Q: A tryptophan sits in a loop at the binding site on our target, an S26 family signal peptidase from Ferrimicrobium sp.

The target sequence is: MRRRARLALSLPSLVMASGALAWAMVQRYEVVGDSMCPTLTHGDRLLVLKWRWVPVGRILVLQDSHSDDPFIKRLVRRSHSSIWVEGDNSLGSTDSRQLGWFSNKSVVGWAIYRYYPSSRAGSLIGE

The binder, a nanobody, starts as: EVQLVESGGGLVQPGGSLRLSCTASGMTDIGNPMGWYRQAPGNQRELAATILPSGDTEYADSVKGRFTISRDKNTVYLQMNSLKPEDTAVYYCHLAIFGDDDPVKRYWGQGTQVTVSS

Here is the predicted structure of the unmutated complex.
């Protein structure tokens, strides 16, 4: 009778592996411009979780041919693969109000935390 | 190649009605967002109405309750009722095609003039 070896991970190893995976899925972005004012301001530095399934109402980072650089908007509505995105500063934002629907494939990730400046640091998950 | 053919513009009196239509050709049968944008002289092009293949719609606040967008496959219609002078603009048909390489490719018609004047 052949016994198969089971891979047993200790609790510290599972914690370390989970932490390494989470860190690999996070990317840093810097806010440029005023489209998300007052929620985000120019120079804010963000942690972005690289995950396309962002809950409605949350702040997401997008990348597509609309802009040479990644851009930051709020997810207002989703219908299947179509997303409607708007900047919090309506006067300073070019978004779905001018361009219409975006593809969910344009989503780079979910802005979850502002780490700079320290005086305004904090979670963005409720934002 | 993708082409958008618009019709239905014209001159009407305030309170009048027009119906715009636009047919997209040269694309797959997969549903893509379609809609109508408008541009008055001296202004940026702005959304009037858009419709998803699901039937979900979005309207500019300035046209809600007066304009109705509808869709039959690759043809989109805009019923414009209770027209006002401020609705005077060139109306552009719009198609967004979602893809892998370019997540969104946008196409615009040549535009049709709508003039609301007494």
């Amino acid at each position: 009778m052949r016994r198969r070896a089971r891979l047993a991970l200790s609790l510290p190893s599972l914690v370390m592996a989970s932490g390494a995976l989470a860190w690999a899925m996070v990317q840093r972005y810097e806010v440029v411009g005023d489209s998300m004012c007052p929620t985000l301001t120019h120079g804010d530095r963000l942690l972005v979780l690289k995950w396309r399934w962002v809950p409605v109402g949350r702040i997401l980072v997008l990348q597509d041919s609309h802009s040479d650089d990644p851009f930051i908007k709020r997810l207002v509505r989703r219908s299947h693969s179509s997303i409607w995105v708007e900047g919090d500063n309506s006067l300073g934002s070019t978004d779905s109000r001018q361009l219409g629907w975006f593809s969910n494939k344009s989503v780079v990730g979910w802005a979850i935390y502002r780490y700079y400046p320290s005086s305004r640091a904090g979670s963005l998950i409720g934002e | 190649e993708v082409q958008l053919v618009e019709s239905g513009g014209g001159l009407v009196q305030p309170g009048g009605s027009l119906r715009l239509s636009c047919t997209a050709s040269g694309m797959t049968d997969i549903g893509n967002p379609m809609g109508w944008y408008r541009q008055a002289p001296g202004n940026q092009r702005e959304l009037a109405a858009t419709i998803l293949p699901s039937g979900d719609t979005e309207y500019a606040d300035s046209v809600k309750g007066r304009f109705t967008i509808s869709r039959d496959k690759n043809t989109v219609y805009l019923q414009m009722n209770s027209l006002k002078p401020e609705d005077t603009a060139v109306y552009y048909c719009h198609l967004a095609i979602f893809g892998d390489d370019d997540p969104v490719k946008r196409y615009w018609g040549q535009g049709t003039q709508v003039t609301v004047s007494s």

How do they meet?

A: The binder's Pro33 in CDR1 and its Thr50 and Leu52 in CDR2 rest against that tryptophan, the target's Trp101, while CDR3 reaches target Asp64, Ser65 and Phe102. All structures and outcomes here are computed predictions, untested by experiment.

Q: Does mutating the binder with L52N, S54D, E58M and P103V weaken the interaction?

A: No, it is predicted to tighten, and this becomes the incumbent, the design that further mutations build on. Binder Asn52 keeps leucine's packing and adds a hydrogen bond to target Ser79, while binder Asp54 bonds to target His80 and Ser81. Polar side chains seem to suit that loop. Binder Met58 trades a salt bridge with target Arg77 for contact with Trp101, and P103V gives up packing.

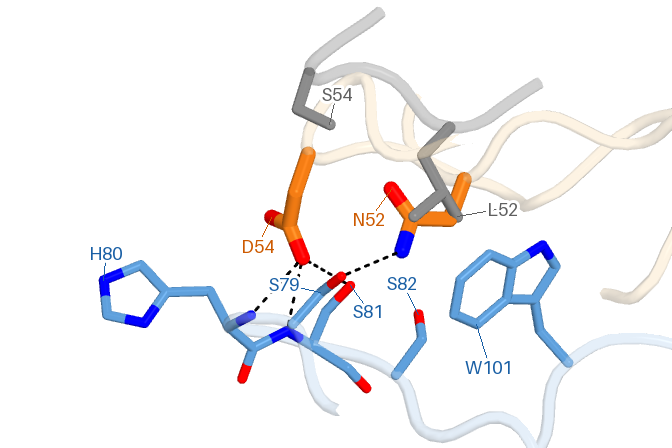
L52N and S54D, with old side chains gray and new ones orange, beside target Ser79, His80, Ser81 and Trp101 in blue. Here and below, any dashes link polar atoms that lie close in one sampled model; the text follows the consensus of the predictions, so the two can differ.

Q: Would you keep the P33S, V104T variant or drop it?

A: Keep it as the incumbent; predicted binding improves. Binder Ser33 still lies against target Trp101, and binder Thr104 retains the backbone bond to target Ser65 but loses valine's packing on Asp64. These contacts don't readily explain the gain.

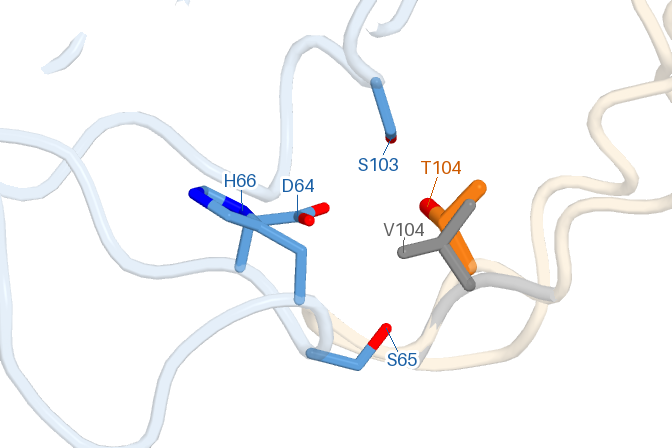
V104T beside target Asp64 and Ser65.

Q: Do T50I, P53S, D101G and D102S hurt or help binding?

A: They help, in the prediction, and all carry forward. Binder Ile50 meets target Trp84 and Trp101 as threonine did, and its greater hydrophobicity may suit those rings. Binder Ser33 gains a hydrogen bond to the target's Trp101 backbone, although D102S costs a backbone bond with target Ser65.

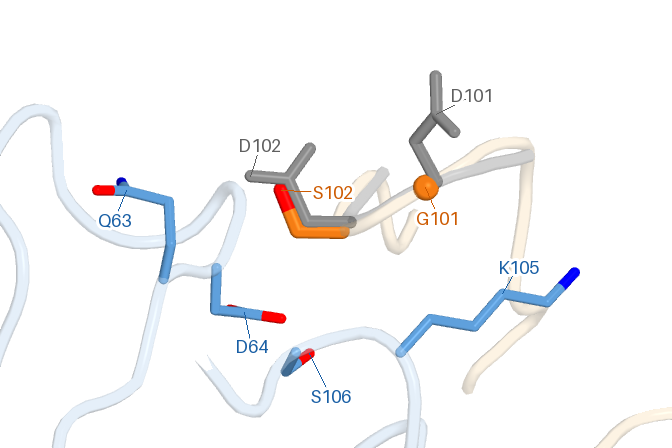
D102S and D101G beside target Gln63, Asp64 and Lys105.

Q: Do T57G, F98Y, G99L and R106I weaken the interaction?

A: Yes, the modelled interaction weakens greatly, so the incumbent stays. Isoleucine cannot reproduce binder Arg106's salt bridge to target Asp64 or its hydrogen bond to the Leu99 backbone. F98Y also loses contact with target Ser82 and Trp101. Either loss could matter.

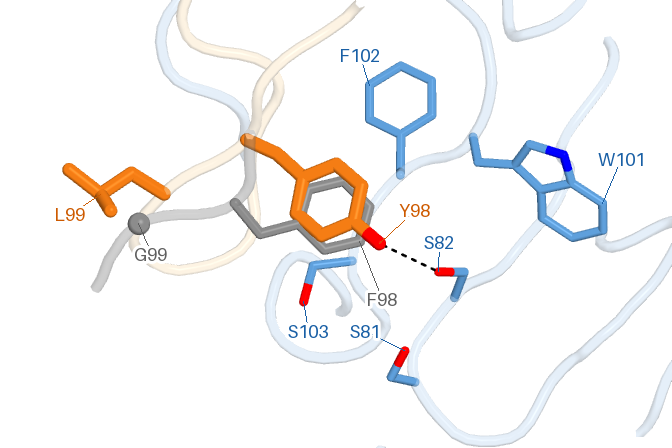
F98Y and G99L beside target Ser82, Trp101 and Phe102.

Q: Would you keep or drop S102G with R106P?

A: Drop it; binding is expected to suffer. Binder Pro106 touches target His66 but forfeits arginine's links to Asp64 and Leu99, and binder Gly102 no longer rests on target Gln63.

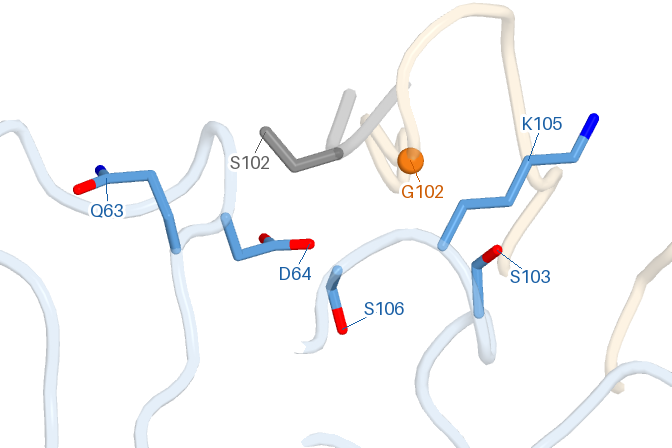
S102G beside target Gln63, Asp64 and Lys105.

Q: Say whether S33A, D56S, S102N and V103S hurt or help.

A: They hurt predicted binding. Binder Ala33 lacks a hydroxyl and loses the bond to the target's Trp101 backbone, while D56S removes one to target Ser79. A new bond from binder Asn102 to the target's Gln63 backbone apparently doesn't compensate.

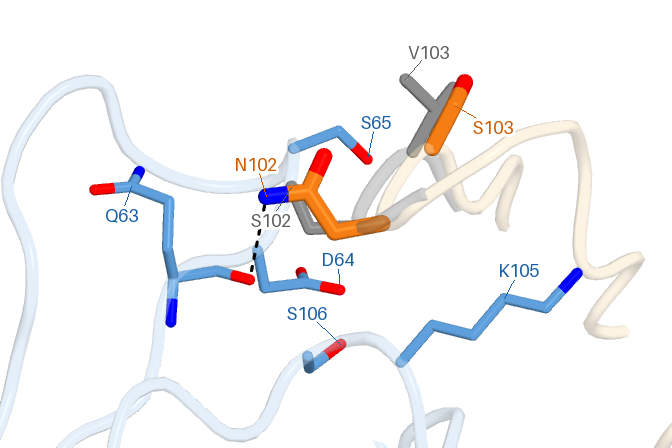
S102N and V103S beside target Gln63, Ser65 and Ser106.

Q: Does S33N with T104V loosen the interaction?

A: Yes, it is computed to be weaker. Binder Asn33 preserves serine's contacts with target Trp101, but binder Val104 loses the hydrogen bond that threonine makes to target Asp64 in the incumbent. The missing hydroxyl is a plausible cause, though this trial doesn't isolate it.

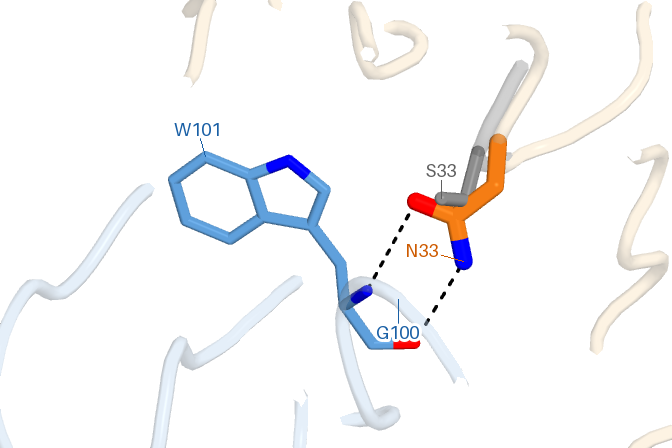
S33N beside target Gly100 and Trp101.

Q: Is S33L with N52F one to keep or drop?

A: Drop it; predicted binding suffers badly. No reliable bound arrangement emerges, so the new contacts are unknown. Both original residues sit against target Trp101, and bulkier replacements may crowd it.

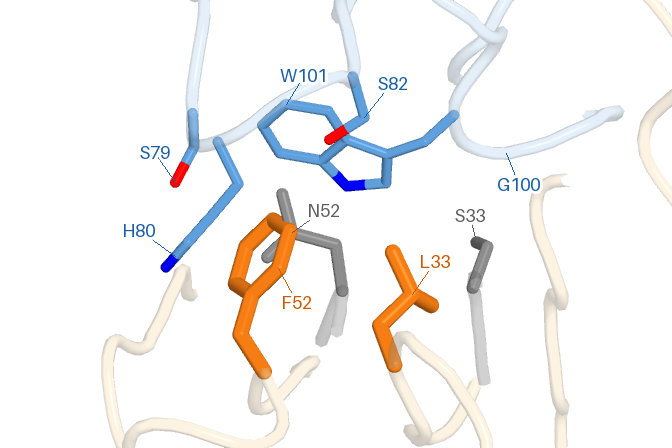
N52F and S33L beside target Ser79, Ser82 and Trp101.

Q: Do N32S and D54N help or hurt?

A: They hurt predicted binding severely. Binder Asn32 only grazes the target to begin with, but D54N erases the hydrogen bonds to target His80 and Ser81. A carboxylate probably accepts bonds from this loop's backbone and hydroxyl better than a neutral amide does.

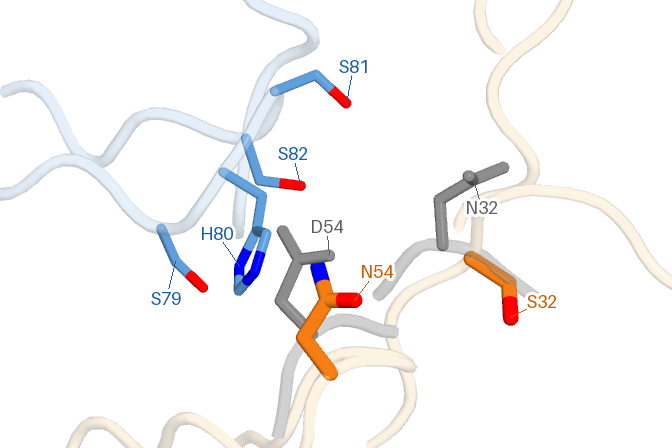
D54N and N32S beside target Ser79, His80, Ser81 and Ser82.

Q: Is the interaction weaker with S53T, T57H, F98I and R106G?

A: Yes, far weaker in the model. Binder Gly106 has no lasting target contact, so the salt bridge is gone. Binder Ile98 reaches only target Trp101, whereas phenylalanine's broad ring also covers Ser82, Phe102 and Ser103.

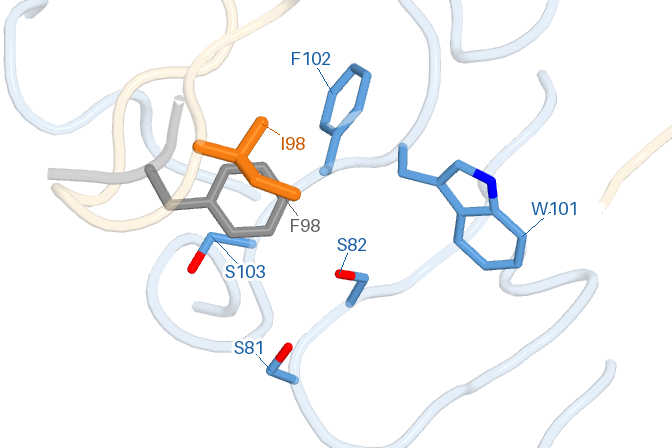
F98I beside target Ser82, Trp101, Phe102 and Ser103.

Q: Would you keep or drop T57I, G99K, G101T and R106F?

A: Drop them; computed binding declines. Binder Phe106 lies against target His66 and Leu99 but cannot supply arginine's charge or hydrogen bond. T57I also loses a backbone bond to target Arg77, and binder Thr101's new contact with target Lys105 seems insufficient to offset this.

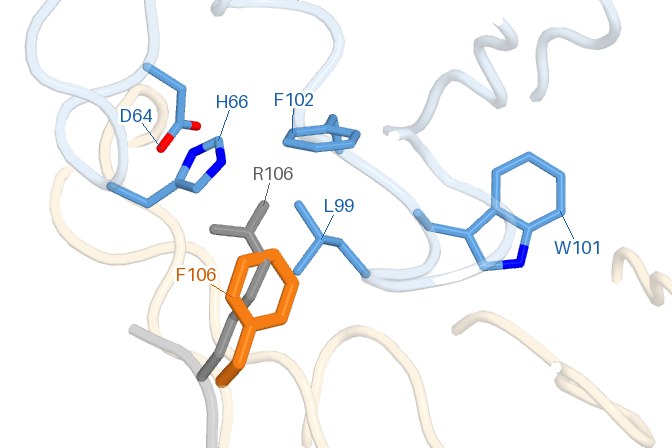
R106F beside target Asp64, His66 and Leu99.

Q: Say whether I50L, D54E, T57V and S102Y hurt or help.

A: Neither; predicted binding is about level, and the incumbent stays. Binder Glu54 retains the carboxylate and the bonds to target Ser81, suggesting that either acid can serve. Binder Leu50 still meets target Trp84, and binder Tyr102 adds a backbone bond with target Ser65.

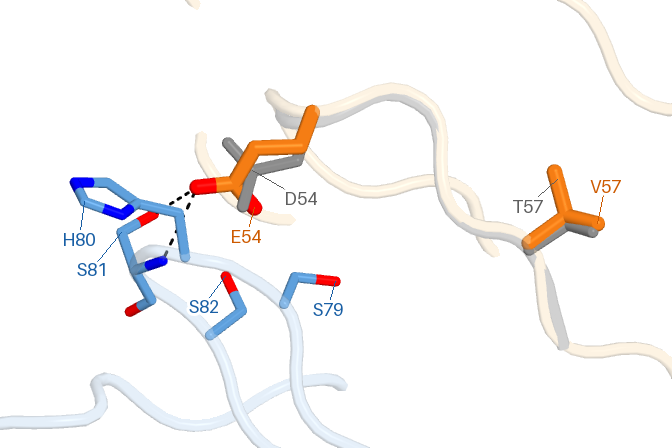
D54E and T57V beside target Ser79, His80 and Ser81.

Q: Do I50F, D54E, G99S and T104L weaken the interaction?

A: Yes, it is predicted to weaken sharply, leaving no trustworthy complex to inspect. Since D54E is tolerated in the previous trial, suspicion falls elsewhere: binder Phe50 may crowd the target's tryptophans, and binder Leu104 has no hydroxyl to offer target Asp64.

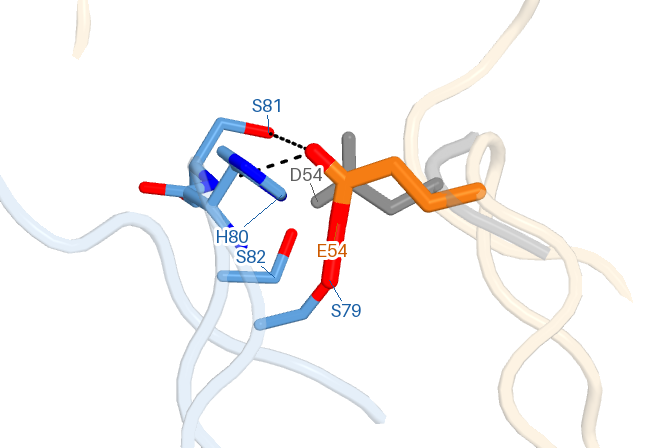
D54E beside target Ser79, His80 and Ser81.

Q: Keep or drop I50V with G99I?

A: Either way; modelled binding hardly shifts, so the incumbent remains. Binder Val50 still touches target Trp84 and Trp101, and binder position 99 makes no persistent contact before or after.

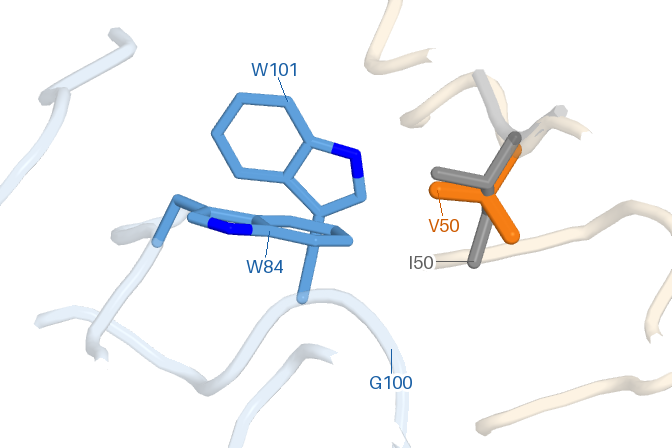
I50V beside target Trp84, Gly100 and Trp101.

Q: Do I50L, I51M, N52G and F98Y hurt or help?

A: They hurt greatly, by prediction. Binder Gly52 loses the bond to target Ser79 and the packing against Ser82 and Trp101, and binder Ser33 loses its hydrogen bond too. Binder Tyr98 keeps phenylalanine's contacts here, making N52G the likelier cause.

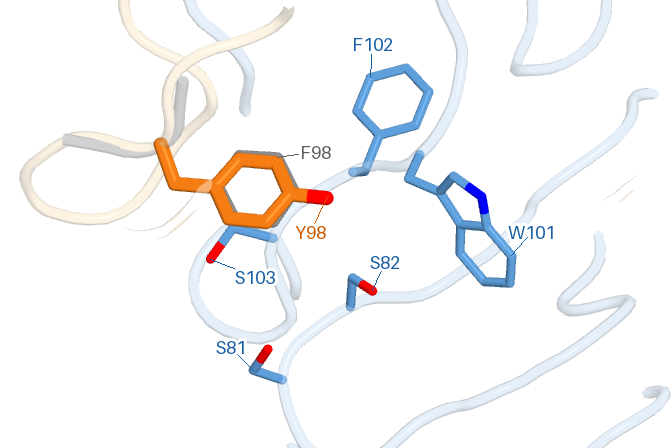
F98Y beside target Ser82, Trp101 and Phe102.

Q: Does combining I50V, N52M, G101D and S102T weaken the interaction?

A: Yes, the expected loss is large. Binder Met52 preserves asparagine's packing but not its bond to target Ser79. Binder Ser33 and Val50 both lose touch with target Trp101, and binder Thr102 leaves target Gln63.

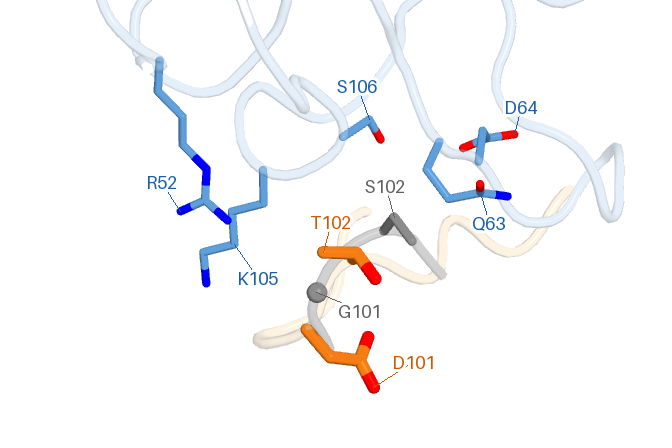
S102T and G101D beside target Gln63, Asp64 and Lys105.

Q: Which design is best overall?

A: The incumbent from the third trial, predicted to bind far better than the start, with a confidently modelled interface. It carries P33S, T50I, L52N, P53S, S54D, E58M, D101G, D102S, P103V and V104T.

Its sequence is: EVQLVESGGGLVQPGGSLRLSCTASGMTDIGNSMGWYRQAPGNQRELAAIINSDGDTMYADSVKGRFTISRDKNTVYLQMNSLKPEDTAVYYCHLAIFGDGSVTKRYWGQGTQVTVSS

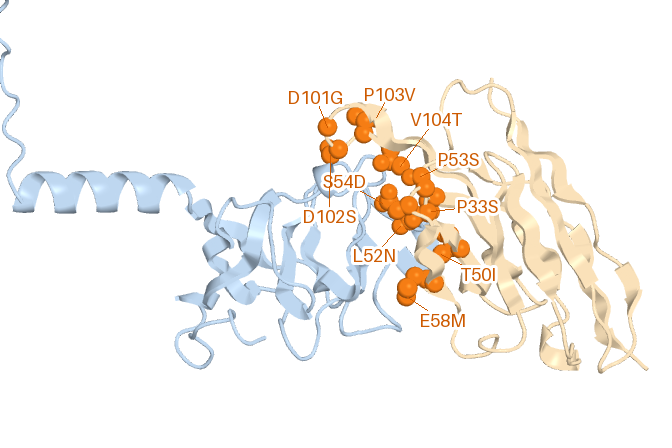
The whole final complex, with the target pale blue, the binder pale orange and side chains that differ from the start as orange spheres.

Q: What does this target want from a binder?

A: The mutations come in groups, so individual preferences are inferred. The predictions favor hydrophobic cover for target Trp84 and Trp101, from binder Met58 and an aliphatic residue at 50, with binder Phe98 spanning target Trp101 and Phe102. In the binder's framework, Leu47 adds packing and Tyr37 bonds to the target's backbone.

Around that core, they favor specific polar side chains on the binder: a small serine at 33 for the target's Trp101 backbone, asparagine at 52 and aspartate at 56 for target Ser79, an acid at 54 for target Ser81, and threonine at 104 with arginine at 106 for target Asp64. They disfavor bulky hydrophobic residues at binder positions 33 and 52, an aromatic ring at 50, neutralizing 54, replacing Phe98, and trading the polar bonds of Asn52 or Arg106 for packing alone.